Side-chain swaps in a nanobody against a DUF2442 protein

The target is a DUF2442 domain-containing protein from Cylindrospermopsis.

Target sequence: MIRVFTVVAESDFHLILRFSNDEKRRFDMRPYLDMTVFQPLKNPGFFGLASVNYGTVVWPGEIDIAPETLYELSVRLPG

Starting nanobody, numbered sequentially rather than by an antibody scheme: EVQLLESGGGEVQPGGSLRLSCAASGFTFSSYSMSWYRQAPGKQREWVSYISTSGTAYYAESVKGRFTISRDNAKNTLYLQMSSLRAEDTAVYYCAKMKMRRYGGLIDIRPDVWGQGTLVTVKP

Structure prediction before any mutation:
């Protein structure tokens, strides 16, 4: 079961993630911001509130993304 | 029954072009975002491109500028136009229907239906 260990919000709505399998990945959130549930994330300050809880990325307001979604739709980075 | 059937794969020289098609049936095609994935021998399947229901397209960095995803909702067909092909693009390419699921506050966006794949081989 893949889990997120760390998250850093970057500019232009990207997340830098480290997963339980030691992979570092970059996730581009922009394709999903048009979904109603993710509309609050269009605010860069709110996007920056991303944190890790119970093995995945969460934002205030009950916005949580499955760790499998973050893993499968991200790009692996060196390190 | 939901079905996705890829076609258009083949052998091509470096720098060449191919156009992949994915015929969709058994669901309202225009209501779902769609993706292309690929799997090279011995590697994990990786995301290539995504297209929203409105036609907005996104790409993995490795293919940006070389690949173009598009959709024809009247024909229930997804396309991937590939150009400037390289040896590292050799893979089985899969069409995927994307599904958003929500479990309380948790949002899960992943493929729920896959095609059988079409092989693209870029000769050395």
């Amino acid at each position: 079961m893949i889990r997120v260990f760390t998250v850093v919000a970057e500019s232009d709505f990207h997340l830098i993630l480290r997963f339980s399998n030691d992979e570092k990945r970059r996730f581009d959130m922009r394709p999903y911001l048009d979904m109603t549930v993710f509309q609050p994330l269009k605010n860069p300050g709110f996007f920056g509130l991303a944190s890790v809880n119970y093995g995945t990325v969460v934002w205030p307001g009950e916005i949580d993304i499955a760790p499998e979604t973050l893993y499968e739709l991200s790009v692996r980075l060196p390190g | 029954e939901v079905q996705l059937l890829e076609s258009g794969g083949g052998e091509v020289q470096p720098g060449g072009s191919l156009r992949l098609s994915c015929a969709a049936s058994g669901f309202t095609f225009s209501s779902y975002s769609m993706s292309w994935y690929r799997q090279a021998p011995g590697k994990q399947r990786e995301w290539v491109s995504y297209i929203s229901t409105s036609g907005t397209a996104y790409y993995a960095e490795s293919v940006k500028g070389r690949f173009t995803i598009s959709r024809d909702n009247a024909k229930n067909t997804l396309y991937l136009q590939m150009s400037s092909l390289r040896a590292e693009d050799t893979a089985v390419y899969y069409c995927a229907k994307m599904k958003m699921r929500r479990y309380g506050g948790l949002i899960d966006i992943r493929p729920d239906v896959w095609g059988q794949g079409t092989l693209v081989t870029v000769k050395p």

Nothing here is measured; every structure and outcome is a computed prediction.

What happens if we swap the binder's methionine 100 to glutamate? Met100, in the CDR3 loop, rests against the target's Met35.

Result: Predicted binding is reduced, and the starting design stays. The candidate has no reliable modelled position on the target, but a charge is probably a poor partner for a nonpolar methionine.

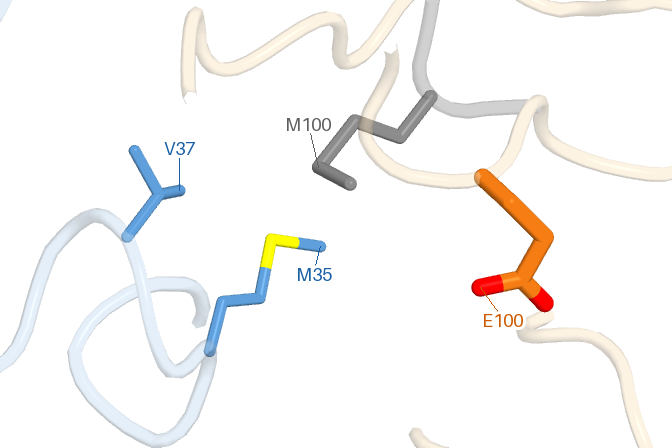
Methionine 100 to glutamate, overlaid on the earlier pose near target Met35 and Val37, with the old side chain gray, the new one orange and target residues blue. Dashes in these pictures mark polar contacts in a single prediction; the text counts only contacts that most of the models share.

What about two CDR3 swaps, arginine 102 to phenylalanine and arginine 110 to glutamine? Arg102 only grazes target Val37 and Glu62, while Arg110 lies along target Glu68, Thr69 and Glu72, forming a salt bridge with Glu72.

Result: The pair comes out behind in the prediction and is dropped. No clear binding arrangement emerges. Losing the salt bridge may matter, though neither swap can be blamed alone.

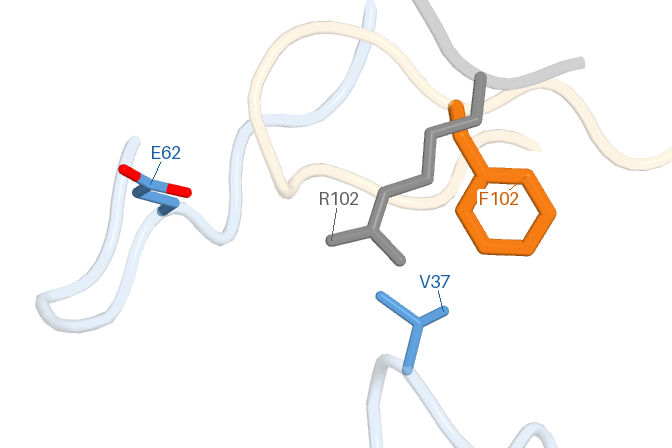
Arginine 102 to phenylalanine, overlaid on the earlier pose beside target Val37 and Glu62.

Suppose we combine methionine 100 to phenylalanine with arginine 110 to threonine? The old residues touch target Met35 and the helix bearing Glu72, respectively.

Result: This combination is predicted to destabilize the complex and is set aside. Its placement is uncertain; the rigid ring, the missing positive charge or both could be responsible.

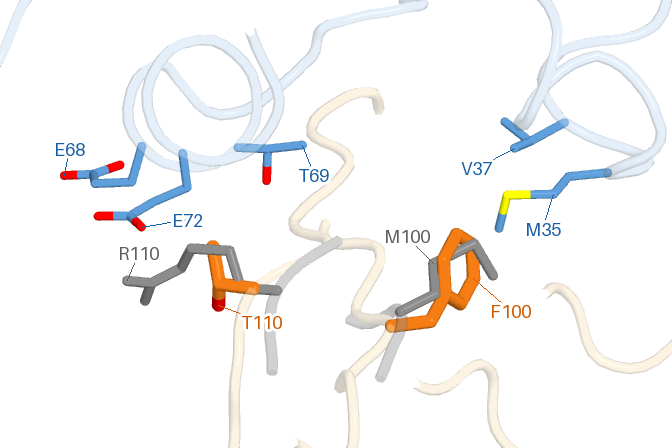
Methionine 100 to phenylalanine and arginine 110 to threonine, with target Met35, Val37, Glu68, Thr69 and Glu72.

How does methionine 100 to aspartate fare on its own, again opposite the target's Met35?

Result: It comes out behind in the prediction, so Met100 stays. There is no dependable structure to inspect, but the parallel with glutamate suggests that this nonpolar spot disfavors an acid.

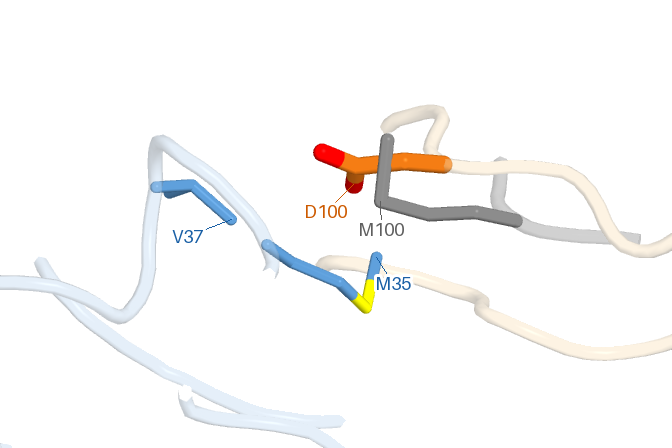
Methionine 100 to aspartate, near target Met35 and Val37.

What would you expect from isoleucine 109 to proline? This CDR3 residue sits against target Tyr32, Met35 and Phe38, and its backbone hydrogen-bonds to target Thr69.

Result: Predicted binding is reduced, and the swap is discarded. The candidate cannot be placed with confidence. Proline restricts the backbone and lacks an amide hydrogen, so it may disturb both the packing and the hydrogen bond.

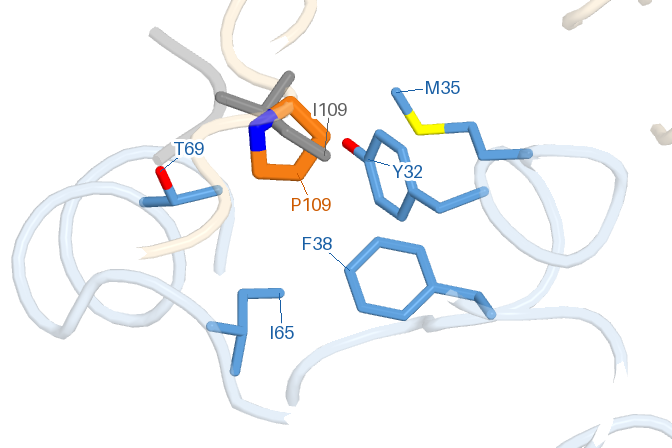
Isoleucine 109 to proline, among target Tyr32, Met35, Phe38, Ile65 and Thr69.

And glycine 105 to tyrosine? Gly105, also in CDR3, makes a main-chain hydrogen bond with the backbone of target Asp64.

Result: The candidate falls behind the starting design in the prediction, with no settled binding geometry. Perhaps the loop needs glycine's flexibility here, or has no room for a ring.

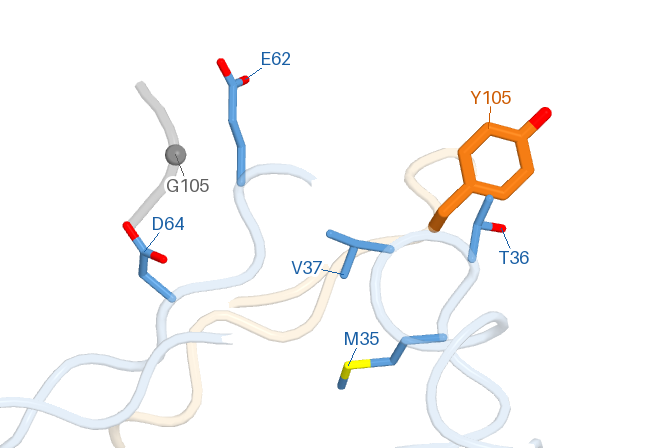
Glycine 105 to tyrosine, overlaid on the earlier pose near target Met35, Thr36, Val37, Glu62 and Asp64.

Moving to CDR1, what does serine 33 to aspartate do? The binder's Ser33 has no consistent contact with the target.

Result: The swap is predicted to destabilize the complex and is not kept. The modelled placement is unreliable, and no lost contact at this position explains the outcome. A charge near target Met35 is one possible cause.

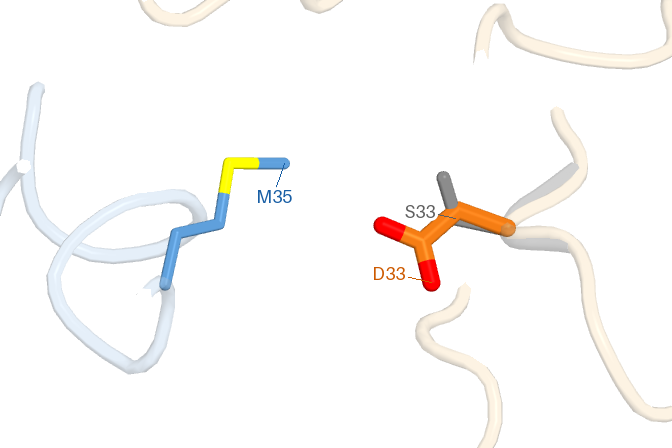
Serine 33 to aspartate, overlaid on the earlier pose with target Met35.

What if the swap is isoleucine 109 to asparagine? A polar side chain of similar size replaces the one touching target Tyr32, Met35 and Phe38.

Result: Predicted binding is reduced, leaving the starting design in place. No trustworthy arrangement is found. Burying an amide among these largely nonpolar residues would likely cost it hydrogen bonds to water without replacing them.

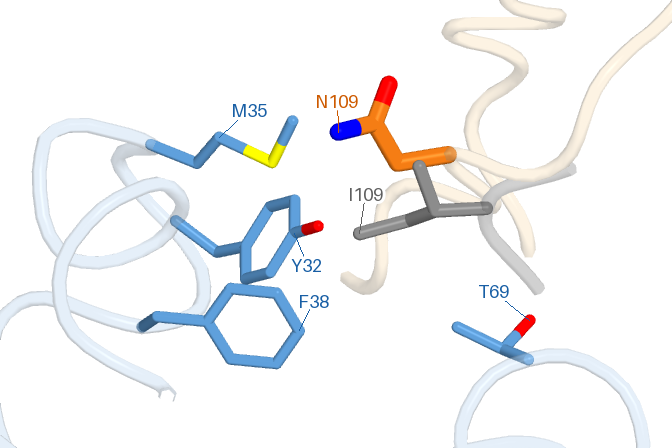
Isoleucine 109 to asparagine, overlaid on the earlier pose with target Tyr32, Met35, Phe38 and Thr69.

How about leucine 106 to phenylalanine? Leu106, in CDR3, lies across a target loop at Asp64, Ile65 and Ala66.

Result: This candidate comes out ahead in the prediction and becomes the best design so far. Phe106 keeps target Asp64 and Ala66, leaves Ile65 and reaches Tyr54 and Thr56, probably because its broad ring spans more surface. Its neighbors adjust too: binder Arg102 gains a salt bridge with target Asp64, and binder Tyr103 meets target Glu68, while binder Asp108 and Ile109 lose their packing against target Ala66 and Phe38, respectively.

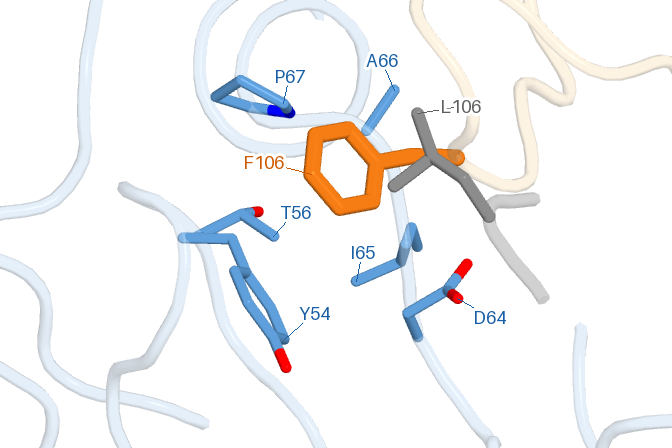
Leucine 106 to phenylalanine, with target Tyr54, Thr56, Asp64, Ile65, Ala66 and Pro67.

From this new design, what follows from phenylalanine 106 to lysine? The ring touches target Tyr54, Thr56, Ala66 and the acidic Asp64.

Result: Predicted binding is sharply reduced, so Phe106 remains. The lysine candidate has no well-defined position on the target. The site appears to reward nonpolar packing more than a possible charge pair with Asp64.

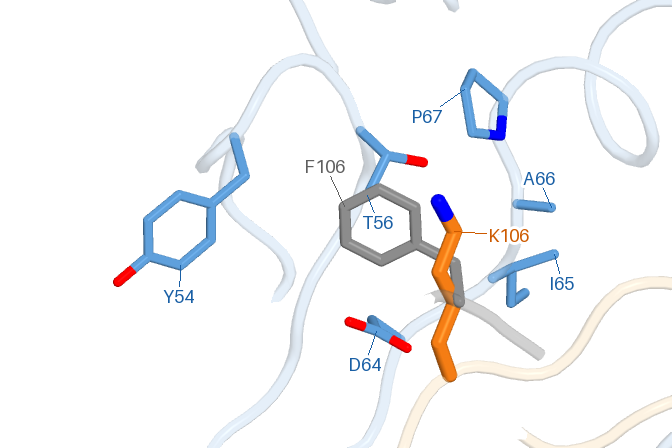
Phenylalanine 106 to lysine, beside target Tyr54, Thr56, Asp64 and Ala66.

What does isoleucine 109 to phenylalanine bring? In the best design so far, Ile109 contacts target Tyr32, Met35 and Thr69, and its backbone still hydrogen-bonds to Thr69.

Result: The swap is predicted to stabilize the complex and is carried forward. Phe109 retains those packing partners and adds target Phe27, Phe38, Ile65 and Leu73, although the hydrogen bond disappears. The ring seems to fill a hydrophobic pocket that isoleucine only partly occupies.

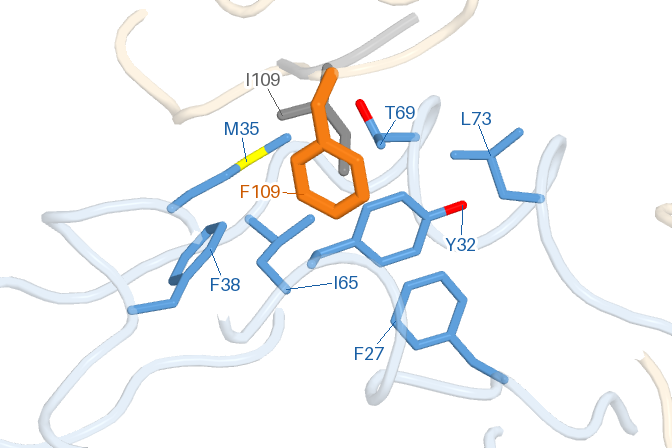
Isoleucine 109 to phenylalanine, among target Phe27, Tyr32, Met35, Phe38, Ile65, Thr69 and Leu73.

Now what of tyrosine 58 to phenylalanine together with isoleucine 107 to tyrosine? Tyr58, in CDR2, leans on target Arg30 and Pro31 and hydrogen-bonds to Asp34. Ile107, in CDR3, touches target Val37, Phe38 and Asp64, with backbone hydrogen bonds to Asp64 and Ala66.

Result: Predicted binding is improved, and both swaps are kept. Phe58 holds its packing without the hydrogen bond, and Tyr107 has the same partners as isoleucine. Binder Met100 shifts from target Val37 to Phe38, and binder Arg102 loses its salt bridge. These contacts do not readily explain the gain, and neither swap can take sole credit.

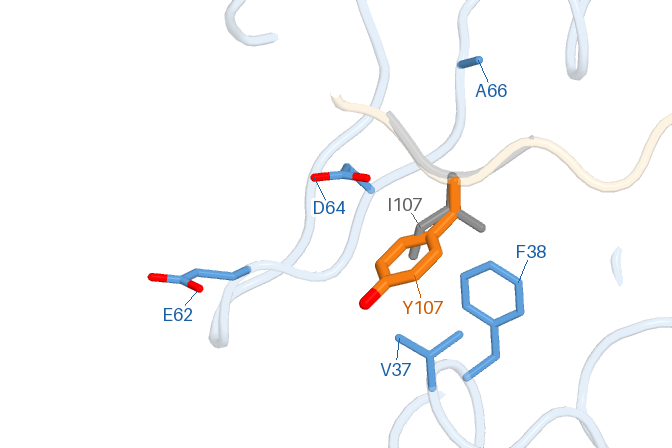
Isoleucine 107 to tyrosine, with target Val37, Phe38, Glu62, Asp64 and Ala66.

Where does methionine 100 to tryptophan take us? Met100 now sits against target Met35 and Phe38.

Result: The candidate comes out far behind in the prediction and is dropped. It lacks a convincing bound arrangement. Tryptophan is largely nonpolar, but its double ring is probably too bulky for the space a flexible methionine fits.

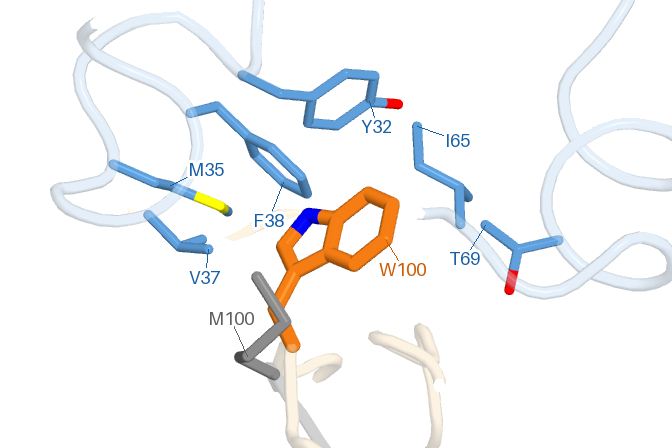
Methionine 100 to tryptophan, near target Tyr32, Met35, Val37, Phe38, Ile65 and Thr69.

And methionine 100 to isoleucine, facing the same target Met35 and Phe38?

Result: Predicted binding is essentially unchanged, and the best design so far keeps Met100. Ile100 touches both partners, and binder Arg102 regains its salt bridge with target Asp64. A medium-sized nonpolar side chain seems sufficient here, with or without sulfur.

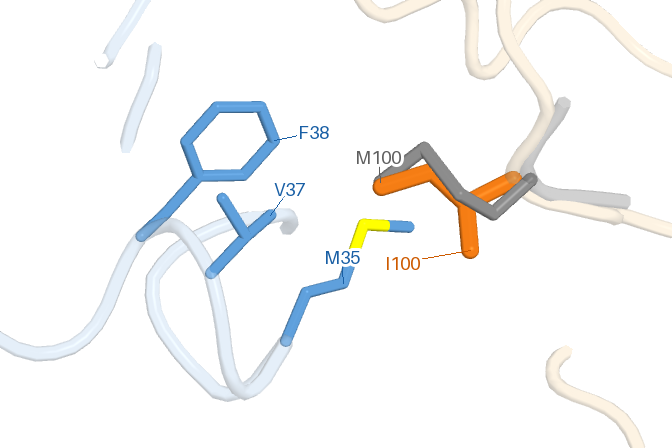
Methionine 100 to isoleucine, with target Met35, Val37 and Phe38.

What if we return phenylalanine 109 to isoleucine, now that Phe58 and Tyr107 are present? The ring is surrounded by target Phe27, Tyr32, Met35, Phe38, Ile65, Thr69 and Leu73.

Result: The reversal is predicted to destabilize the complex, so Phe109 stays. Ile109 touches target Tyr32, Met35 and Phe38 and recovers the backbone hydrogen bond to Thr69, and the salt bridge from binder Arg102 returns. Apparently these do not make up for leaving target Phe27, Ile65 and Leu73 out of reach.

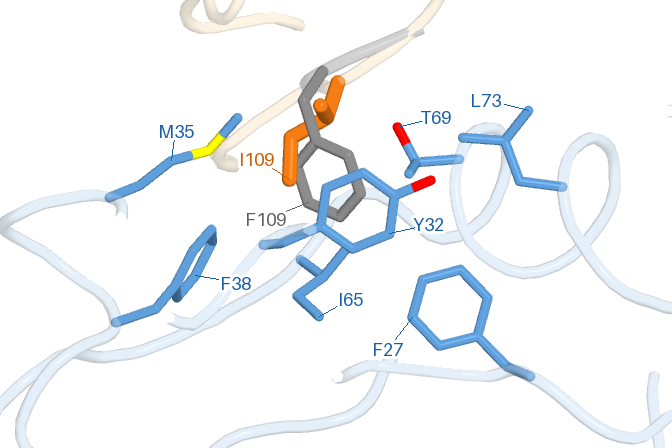
Phenylalanine 109 to isoleucine, among target Phe27, Tyr32, Met35, Phe38, Ile65, Thr69 and Leu73.

How does arginine 110 to methionine compare? Arg110 runs along the target helix at Glu68, Thr69, Glu72 and Leu73, pairing its charge with Glu72.

Result: Predicted binding is greatly reduced, and Arg110 is retained. The candidate's position on the target is unresolved. Methionine is long but neutral, so this single swap suggests that the charged tip matters, consistent with both earlier pairs that removed it.

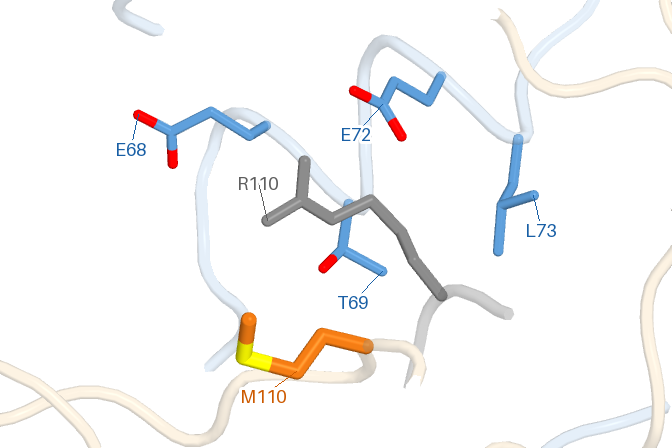
Arginine 110 to methionine, beside target Glu68, Thr69, Glu72 and Leu73.

What would you predict for lysine 99 to asparagine? Lys99 lies in CDR3 and makes no lasting contact with the target.

Result: The candidate comes out ahead in the prediction, and the swap is kept. Asn99 only brushes target Met35, while binder Arg102 again forms its salt bridge with target Asp64. An indirect effect on loop shape is possible, but the contacts leave the cause open, since that bridge also returns with Ile100 without a predicted gain.

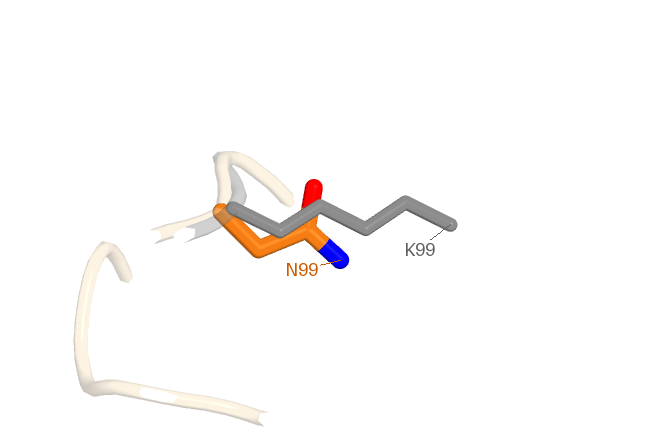
Lysine 99 to asparagine, with no target residue near enough to be drawn.

This last candidate is the best design overall, carrying tyrosine 58 to phenylalanine, lysine 99 to asparagine, leucine 106 to phenylalanine, isoleucine 107 to tyrosine and isoleucine 109 to phenylalanine. It comes out far ahead of the starting design in the prediction, with moderate confidence in its modelled interface.

Final sequence: EVQLLESGGGEVQPGGSLRLSCAASGFTFSSYSMSWYRQAPGKQREWVSYISTSGTAFYAESVKGRFTISRDNAKNTLYLQMSSLRAEDTAVYYCAKMNMRRYGGFYDFRPDVWGQGTLVTVKP

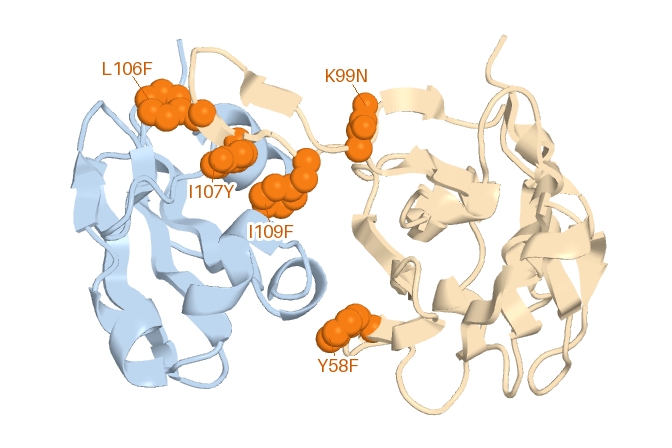
The whole final complex, with the target pale blue, the binder pale orange and the side chains that differ from the start as orange spheres.

So what does this target want from a binder? The predictions favor an interface carried mainly by CDR3, with phenylalanine at 109 filling the pocket around target Phe27, Phe38 and Ile65, and another at 106 reaching target Tyr54 and Thr56. They also favor arginine at 110 opposite target Glu72, and methionine or isoleucine at 100 against target Met35 and Phe38. In the model, the backbone at binder position 107 bonds to target Asp64 and Ala66, while binder Tyr50 and Phe58 cover the helix around target Pro31. Phe58 and Tyr107 are supported only as a pair, and Asn99 is favored for unclear reasons.

The predictions argue against an acid or tryptophan at binder position 100, lysine at 106, proline or asparagine at 109, tyrosine in place of Gly105, aspartate at 33, and removing the positive charge at 110.